# Mutating a minibinder against EF-hand calcium-binding domain-containing protein 11

The target was EF-hand calcium-binding domain-containing protein 11.

Target sequence: MFLSEAGARPRAGEASASERRKWVKVFKACDEDNKGYLSREDFKVAIVMLFGYKPSKIEADAVMSSVNPNTSGVSLEGFLSAVKRKKEARLYRNEIRQIFTAFDVHYRGFLTLEDFKRAFSRVAPKLPARTVLEVFREADQDSDGHVSFRDFEYAMNHGQSK

Starting binder sequence: SKKKKIPTIFNFLLVYVRVRRAASSSSSSSKEAVAILREALKEFKEAGMEESLMEKLRELLEEYKAQ

Structure prediction before any mutation:
């Protein structure tokens, strides 16, 4: 799934044209009265149809709060944007898990500084040792010498957009 | 400016994983790995990525171009 998206030589989002058509079909199916928008409940149903479980309250609130109050719901464009973001976040999380698993060669469920040193010696051997230590310290939220998957994911997310 | 170095290192790891996956997942995998590397090198040059990481990406690019 993730590799086929990366391997399909896509224009941004265009490699999934059939996927976009599927999302439009789901929108229309959930917009039973053909209103042109989805209520909060319609949106939740649509997300279950696409992802297999309900969105969180916080996620649903965020989507609904981005809608002009006068429209009473999520437009097709708003829906497609939300689905795209959710899919991208899920794929991104899967990438982070792949990296974590590659670092965690002893399958302990957490990473040590030695795991970081070993991994970076393979992928970027000329990276200064002090930089590897700084990366580890950034990820080690509790300073307990162990980087959990949650710590690693948090560091990756904050290194990405903020 | 040292804080901006940390984000680029995380971005490097993502690119590295994406390149390896592209290279291993299909019969025409080298072309996709090259495309990913070219885009990443352009983007990371503008972001001021650590030169040791840029050098590694260039090595990978030449490796996959030869395939």

Every structure and binding outcome described here came from computation rather than experiment.

## Step 1: R21→V

The starting design served as the template, the best design so far. R21, in its first helix, formed a salt bridge with target E95.

Following R21→V, the binder was predicted to bind more weakly, and the mutation was dropped. Valine only grazed target Q98, and the pose shifted. A short, uncharged side chain could not replace the ion pair, which probably explained the loss.

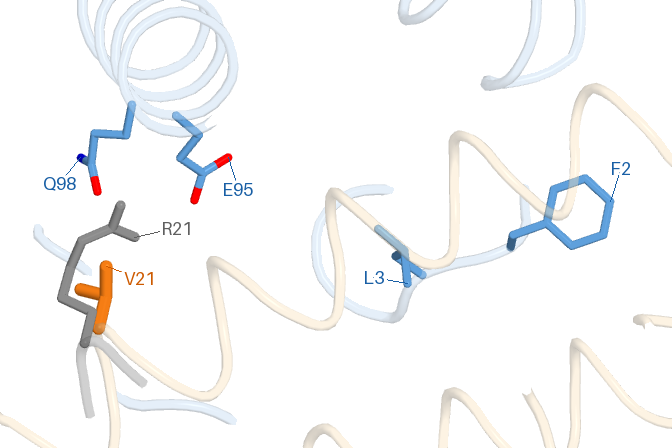
R21→V beside target E95 and Q98, with the old side chain gray, the new one orange and target residues blue. The close-ups each come from a single predicted structure, whose polar contacts are dashed; only those that persist from model to model count as bonds in the text.

## Step 2: F10→W/R18→I/E32→Q

In binder helix 1, F10 packed against target V135, A155 and M156, while R18 formed a salt bridge with E95. E32, in helix 2, barely reached target R9.

The model indicated greatly impaired binding and gave no reliable pose, so the template stayed. Tryptophan may have crowded the site, and isoleucine could not pair with E95, but the effects could not be separated.

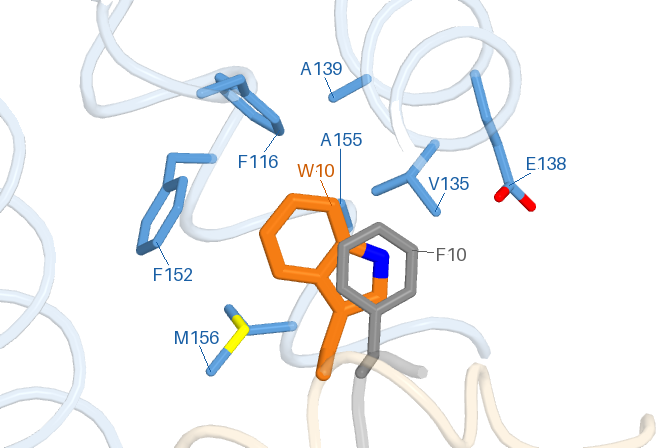
F10→W with target V135, F152, A155 and M156.

## Step 3: K5→L/L13→E/E50→A

Binder K5 had no stable target contact. L13, also in helix 1, lay against target I99, F103 and F120, and the loop residue E50 touched target L127.

The binder bearing these mutations was predicted to engage the target less tightly than the template and was discarded. The pose shifted: L5 met target F120, L127 and V135, E13 paired with R122, and A50 lost contact. Binder I9 and F10 both left V135. Placing a charge on a hydrophobic face plausibly drove this rearrangement, although L13→E was not tested alone.

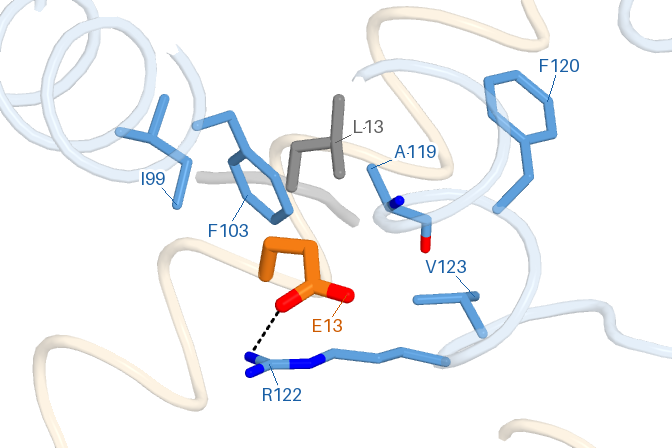
L13→E with target I99, F103, F120 and R122.

## Step 4: I6→L/E32→N/S52→W

Binder I6, in helix 1, rested on target E134, V135 and E138. E32 lay at the fringe near target R9, and S52, in helix 3, touched target K126.

After these mutations, predicted binding was far weaker, and none was kept. No dependable pose emerged. Altered branching at position 6 or the bulky ring at 52 could have spoiled the fit, but the cause remained open.

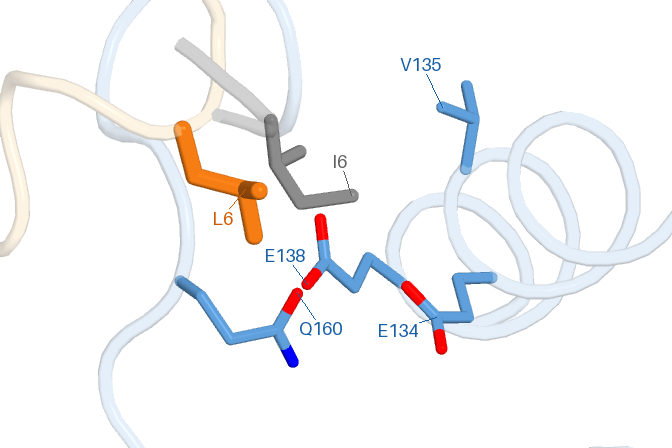
I6→L with target E134, V135 and E138.

## Step 5: E32→M

Binder E32 made only glancing contact with target R9.

The model showed essentially unaltered binding for E32→M, and the template stayed. Methionine brushed R9 just as lightly, suggesting that the charge at this peripheral position contributed little.

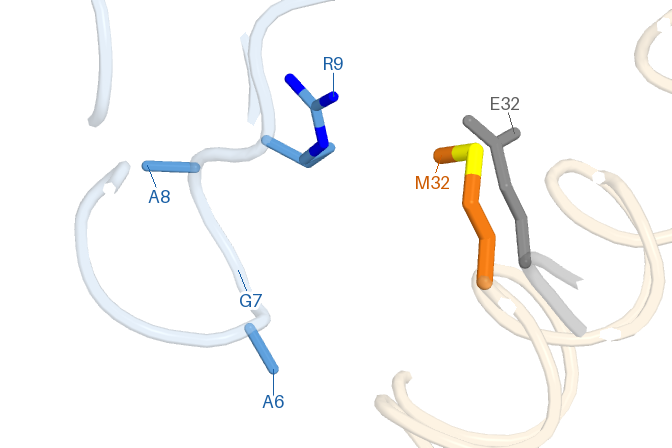
E32→M near target A8 and R9.

## Step 6: K56→R

K56, in binder helix 3, packed against target V123, where a helix gives way to a loop.

The binder bearing K56→R was predicted to engage the target more tightly and became the template. Arginine kept the packing and added a hydrogen bond to the V123 backbone. Carbonyls at the end of a helix often lack partners, and the longer side chain, with its guanidinium donors, was probably better placed to reach one.

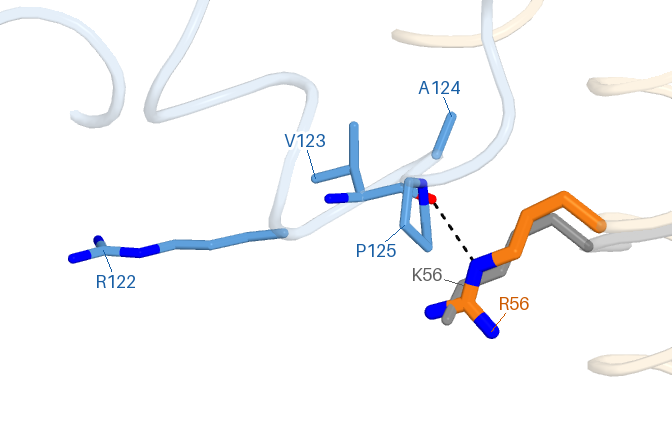
K56→R with target R122, V123, A124 and P125.

## Step 7: L14→V/R21→A/E59→R

Binder L14, in helix 1, contacted target Y92, I99 and M156, and R21 paired with E95. E59, in helix 3, grazed target K126.

Following these mutations, the binder was expected to bind far more weakly, and the set was rejected. The model could not place it confidently. Valine shortened a hydrophobic contact, alanine removed a salt-bridging group, and arginine put positive charge near a lysine; any of these could have contributed.

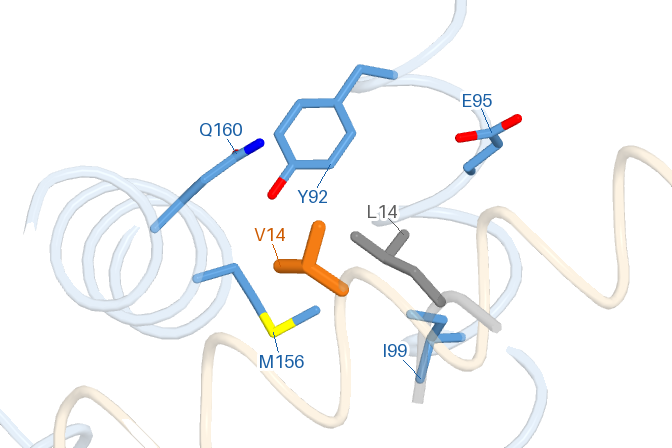
L14→V with target Y92, I99 and M156.

## Step 8: K5→E/F10→L/R18→E

Binder K5 had no lasting target partner, F10 sat against target V135, A155 and M156, and R18 paired with E95.

The model reported severely impaired binding, so the template was retained. L10 kept the same partners as phenylalanine, while neither E5 nor E18 made steady contact. Reversing the charge that faced E95 was the most evident suspect, though this combination could not prove it.

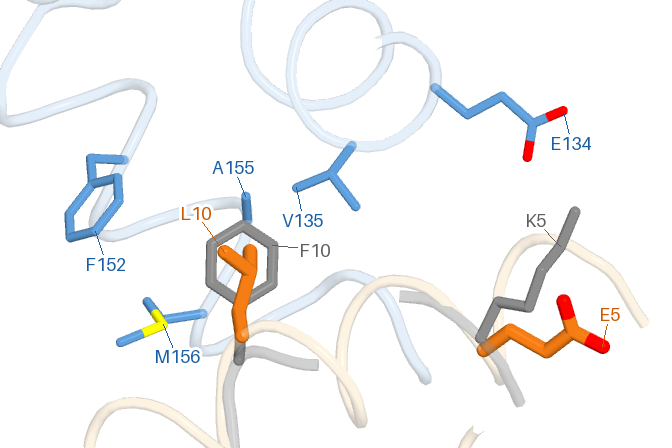
F10→L and K5→E with target E134, V135, A155 and M156.

## Step 9: R18→K/R21→S/R56→I

Binder R18 and R21 both formed salt bridges with target E95, and R56 hydrogen-bonded to the backbone of target V123.

The binder carrying these mutations was predicted to engage the target much less tightly and was set aside. K18 preserved its salt bridge, but S21 lost contact and I56 only skimmed target A124. The pose moved, separating binder F12 from V123, L13 from I99 and E50 from L127. Keeping a positive charge at 18 was apparently not enough when the other polar links were gone.

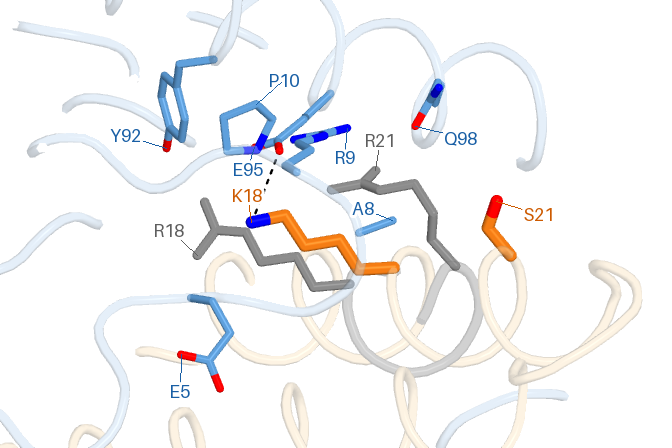
R21→S and R18→K with target Y92, E95 and Q98.

## Step 10: S52→A

Binder S52 lay against K126 in the target loop.

With S52→A, the binder was predicted to bind about as strongly as before, and serine stayed. Alanine touched both K126 and L127, so the hydroxyl seemed dispensable.

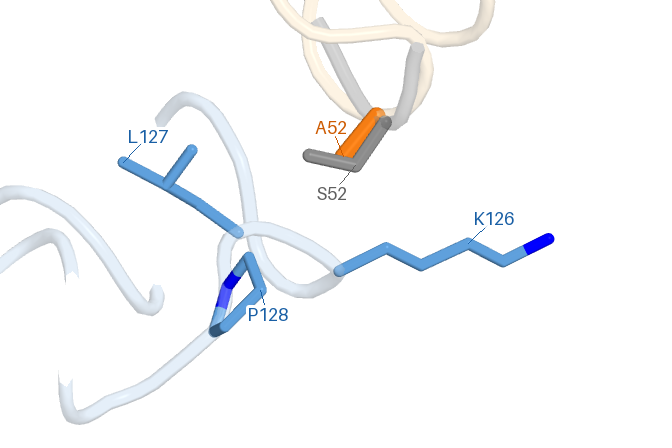
S52→A with target K126, L127 and P128.

## Step 11: S52→E

This mutation replaced the same serine, which touched target K126, with a longer, acidic residue.

Modelled binding was again little changed, and the template remained. Glutamate lay along target K126, L127 and P128 without forming a salt bridge, while binder N11 picked up a hydrogen bond to Q160. Extra contact along this loop evidently brought no clear benefit.

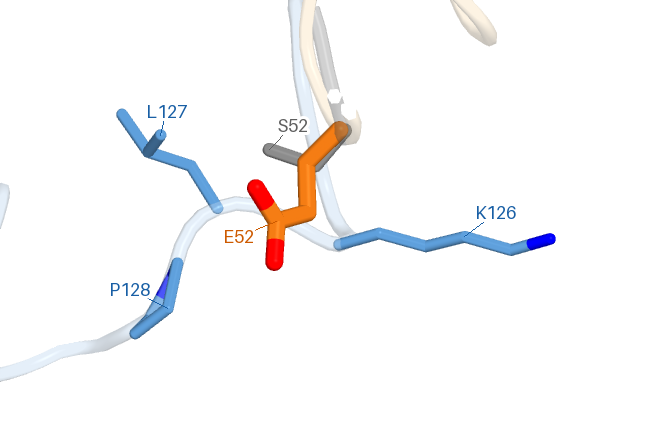
S52→E with target K126, L127 and P128.

## Step 12: F10→L

Binder F10, which packed on target V135, A155 and M156, was now mutated alone.

The binder bearing F10→L was predicted to engage the target about as tightly as the template, which was kept. Leucine reached the same residues despite a shift in pose. The site appeared to accept a hydrophobic side chain without a ring, pointing to the charge reversals as the likelier problem in step 8.

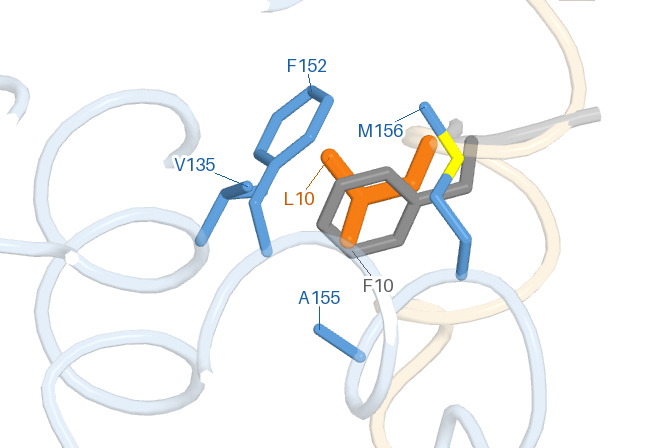
F10→L with target V135, F152, A155 and M156.

## Step 13: K5→R/F12→L/R18→A

Binder K5 lacked a steady contact, F12 in helix 1 covered target V123 and A124, and R18 paired with E95.

Following these mutations, predicted binding fell sharply, and all were dropped. No credible pose was found. Alanine could not form the salt bridge, and leucine offered less surface than phenylalanine, but neither effect was isolated.

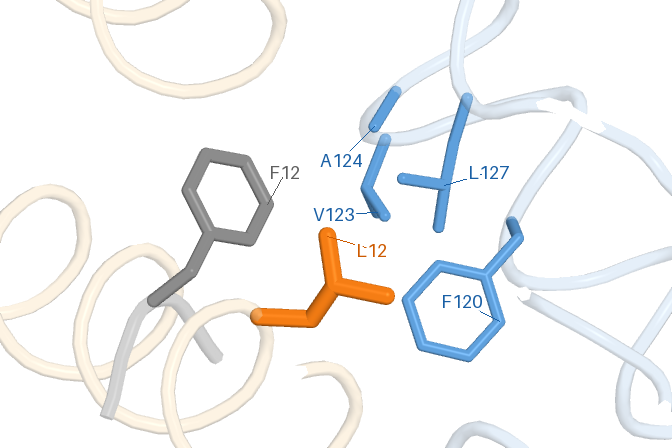
F12→L laid onto the template's pose, with target F120, V123, A124 and L127.

## Step 14: R18→V

Binder R18, which both packed against target E95 and formed a salt bridge with it, was mutated alone.

The model indicated greatly impaired binding, with no trustworthy pose, so arginine stayed. Valine lacked its reach and charge and is also less favorable in a helix. Since this mutation sufficed to unsettle the complex, losing R18 may also have contributed in steps 2, 8 and 13.

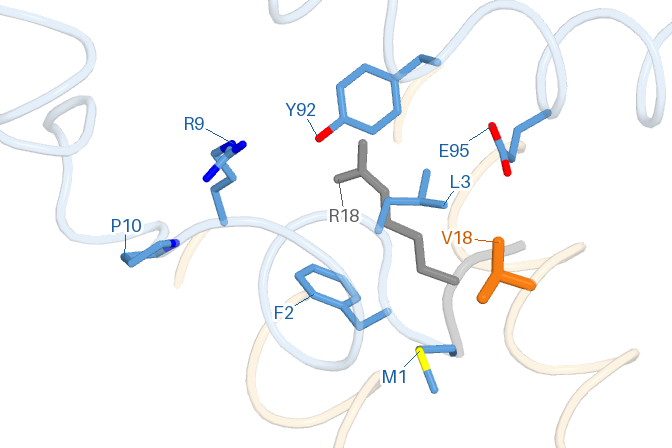
R18→V with target R9, Y92 and E95.

## Step 15: N11→Q/V17→H/R20→M

All these positions lay in binder helix 1. V17 packed against target I99, while N11 and R20 had no steady contacts in the template.

The binder bearing these mutations was predicted to engage the target more tightly and became the template. Q11 hydrogen-bonded to the backbone of target M156. H17 packed against E95, Q98 and I99 and hydrogen-bonded to Q98, while M20 made no steady contact. Binder L14 exchanged M156 for E95, and L13 lost I99. The longer amide and the polar ring plausibly suited the edges of the hydrophobic patch, but no single mutation could be credited.

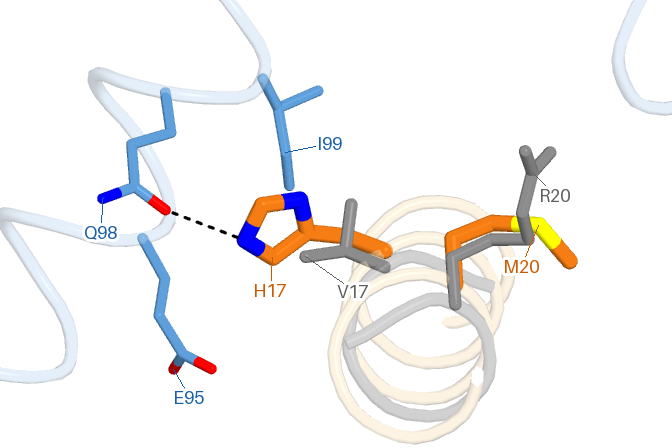
V17→H and R20→M with target E95, Q98 and I99.

## Step 16: P7→S/H17→Y/A47→E

Binder P7, early in helix 1, rested on target G159. H17 contacted target E95, Q98 and I99, and A47 in helix 2 had no stable partner.

After these mutations, the binder was expected to bind about as strongly as before, and the template stood. S7 only brushed target G159 and Q160, and E47 made no steady contact. Y17 kept the packing without the hydrogen bond to Q98, hinting that a ring mattered more than that bond, unless the other mutations compensated.

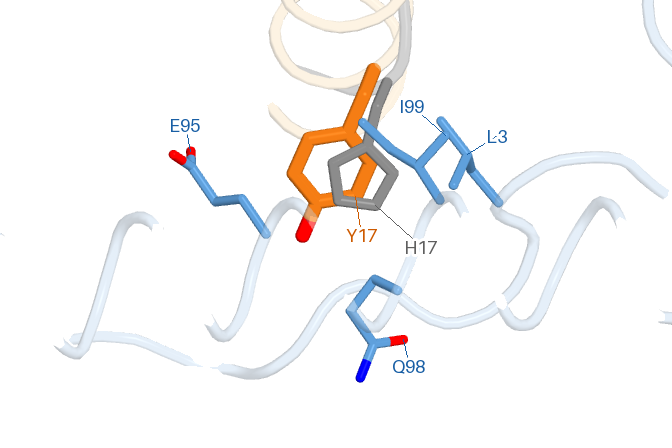
H17→Y with target E95, Q98 and I99.

## Step 17: I9→V

Binder I9, in helix 1, packed against target F120 and V135.

The model showed roughly unaltered binding for I9→V, and isoleucine was retained. Valine reached both partners, suggesting that the slightly smaller branched side chain covered the site adequately.

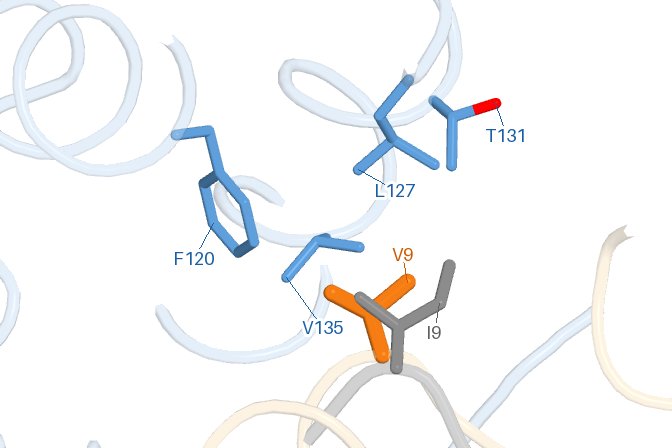
I9→V with target F120, L127, T131 and V135.

## Step 18: R18→E

Binder R18 still packed against target E95 and formed its salt bridge.

The binder bearing R18→E was predicted to engage the target less tightly than the template and was not kept. E18 paired with target R9 instead, and binder L14 moved from E95 back to M156. Repulsion from E95 probably contributed to the loss. The substitute salt bridge may have made it milder than in step 14, although the templates also differed.

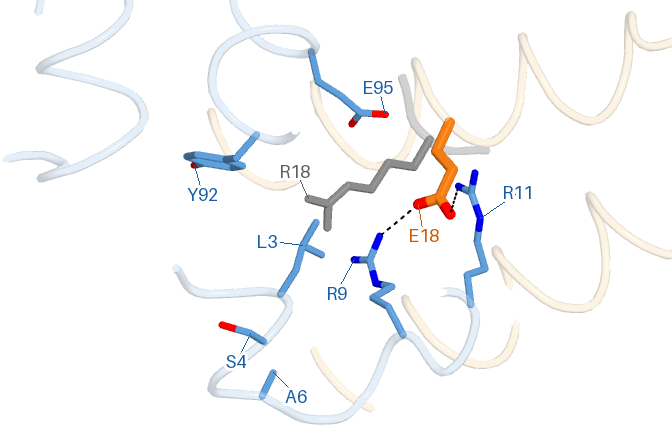
R18→E with target R9, Y92 and E95.

## The resulting design

The best design was the template from step 15, carrying N11→Q/V17→H/R20→M/K56→R. Its predicted binding was far better than that of the starting design, and its interface was modelled with confidence.

Final binder sequence: SKKKKIPTIFQFLLVYHRVMRAASSSSSSSKEAVAILREALKEFKEAGMEESLMERLRELLEEYKAQ

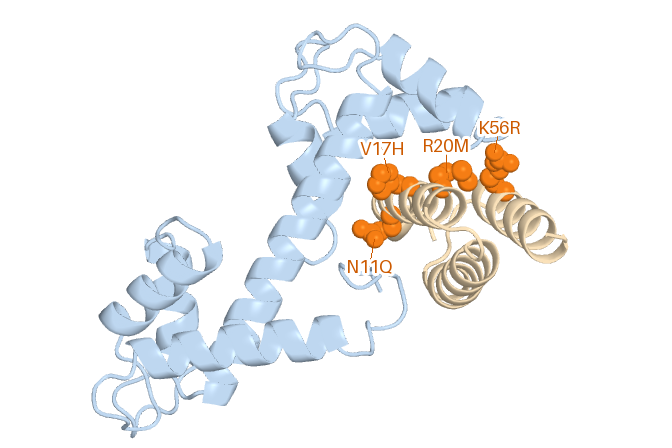
The final complex, with the target pale blue, the binder pale orange and side chains that differ from the start as orange spheres.

## What the predictions favored for this target

The predictions favored a hydrophobic face on binder helix 1, with I6, I9, F10, F12 and L13 covering target F103, F120, V123, V135, A155 and M156, and L14 against Y92. Valine at 9 and leucine at 10 were each tolerated. Tryptophan at 10, glutamate at 13, leucine at 6 or 12 and valine at 14 appeared only in unfavorable combinations, so they warranted caution without being individually ruled out.

Near target E95 and Q98, long, basic side chains were favored. Binder R18 paired with E95, and R21 ended up hydrogen-bonded to Q98. The clearest substitutions to avoid were valine at either position and glutamate at 18, each of which weakened predicted binding on its own.

Around the hydrophobic face, the model favored hydrogen-bond donors that reached the target backbone: arginine at binder position 56 for V123 and, as part of a combination, glutamine at 11 for M156. A ring at 17 fitted against target E95, Q98 and I99. Binder E50, L53 and E55 lined the target loop at K126 and L127, whereas the single mutations at 32 and 52 made little predicted difference.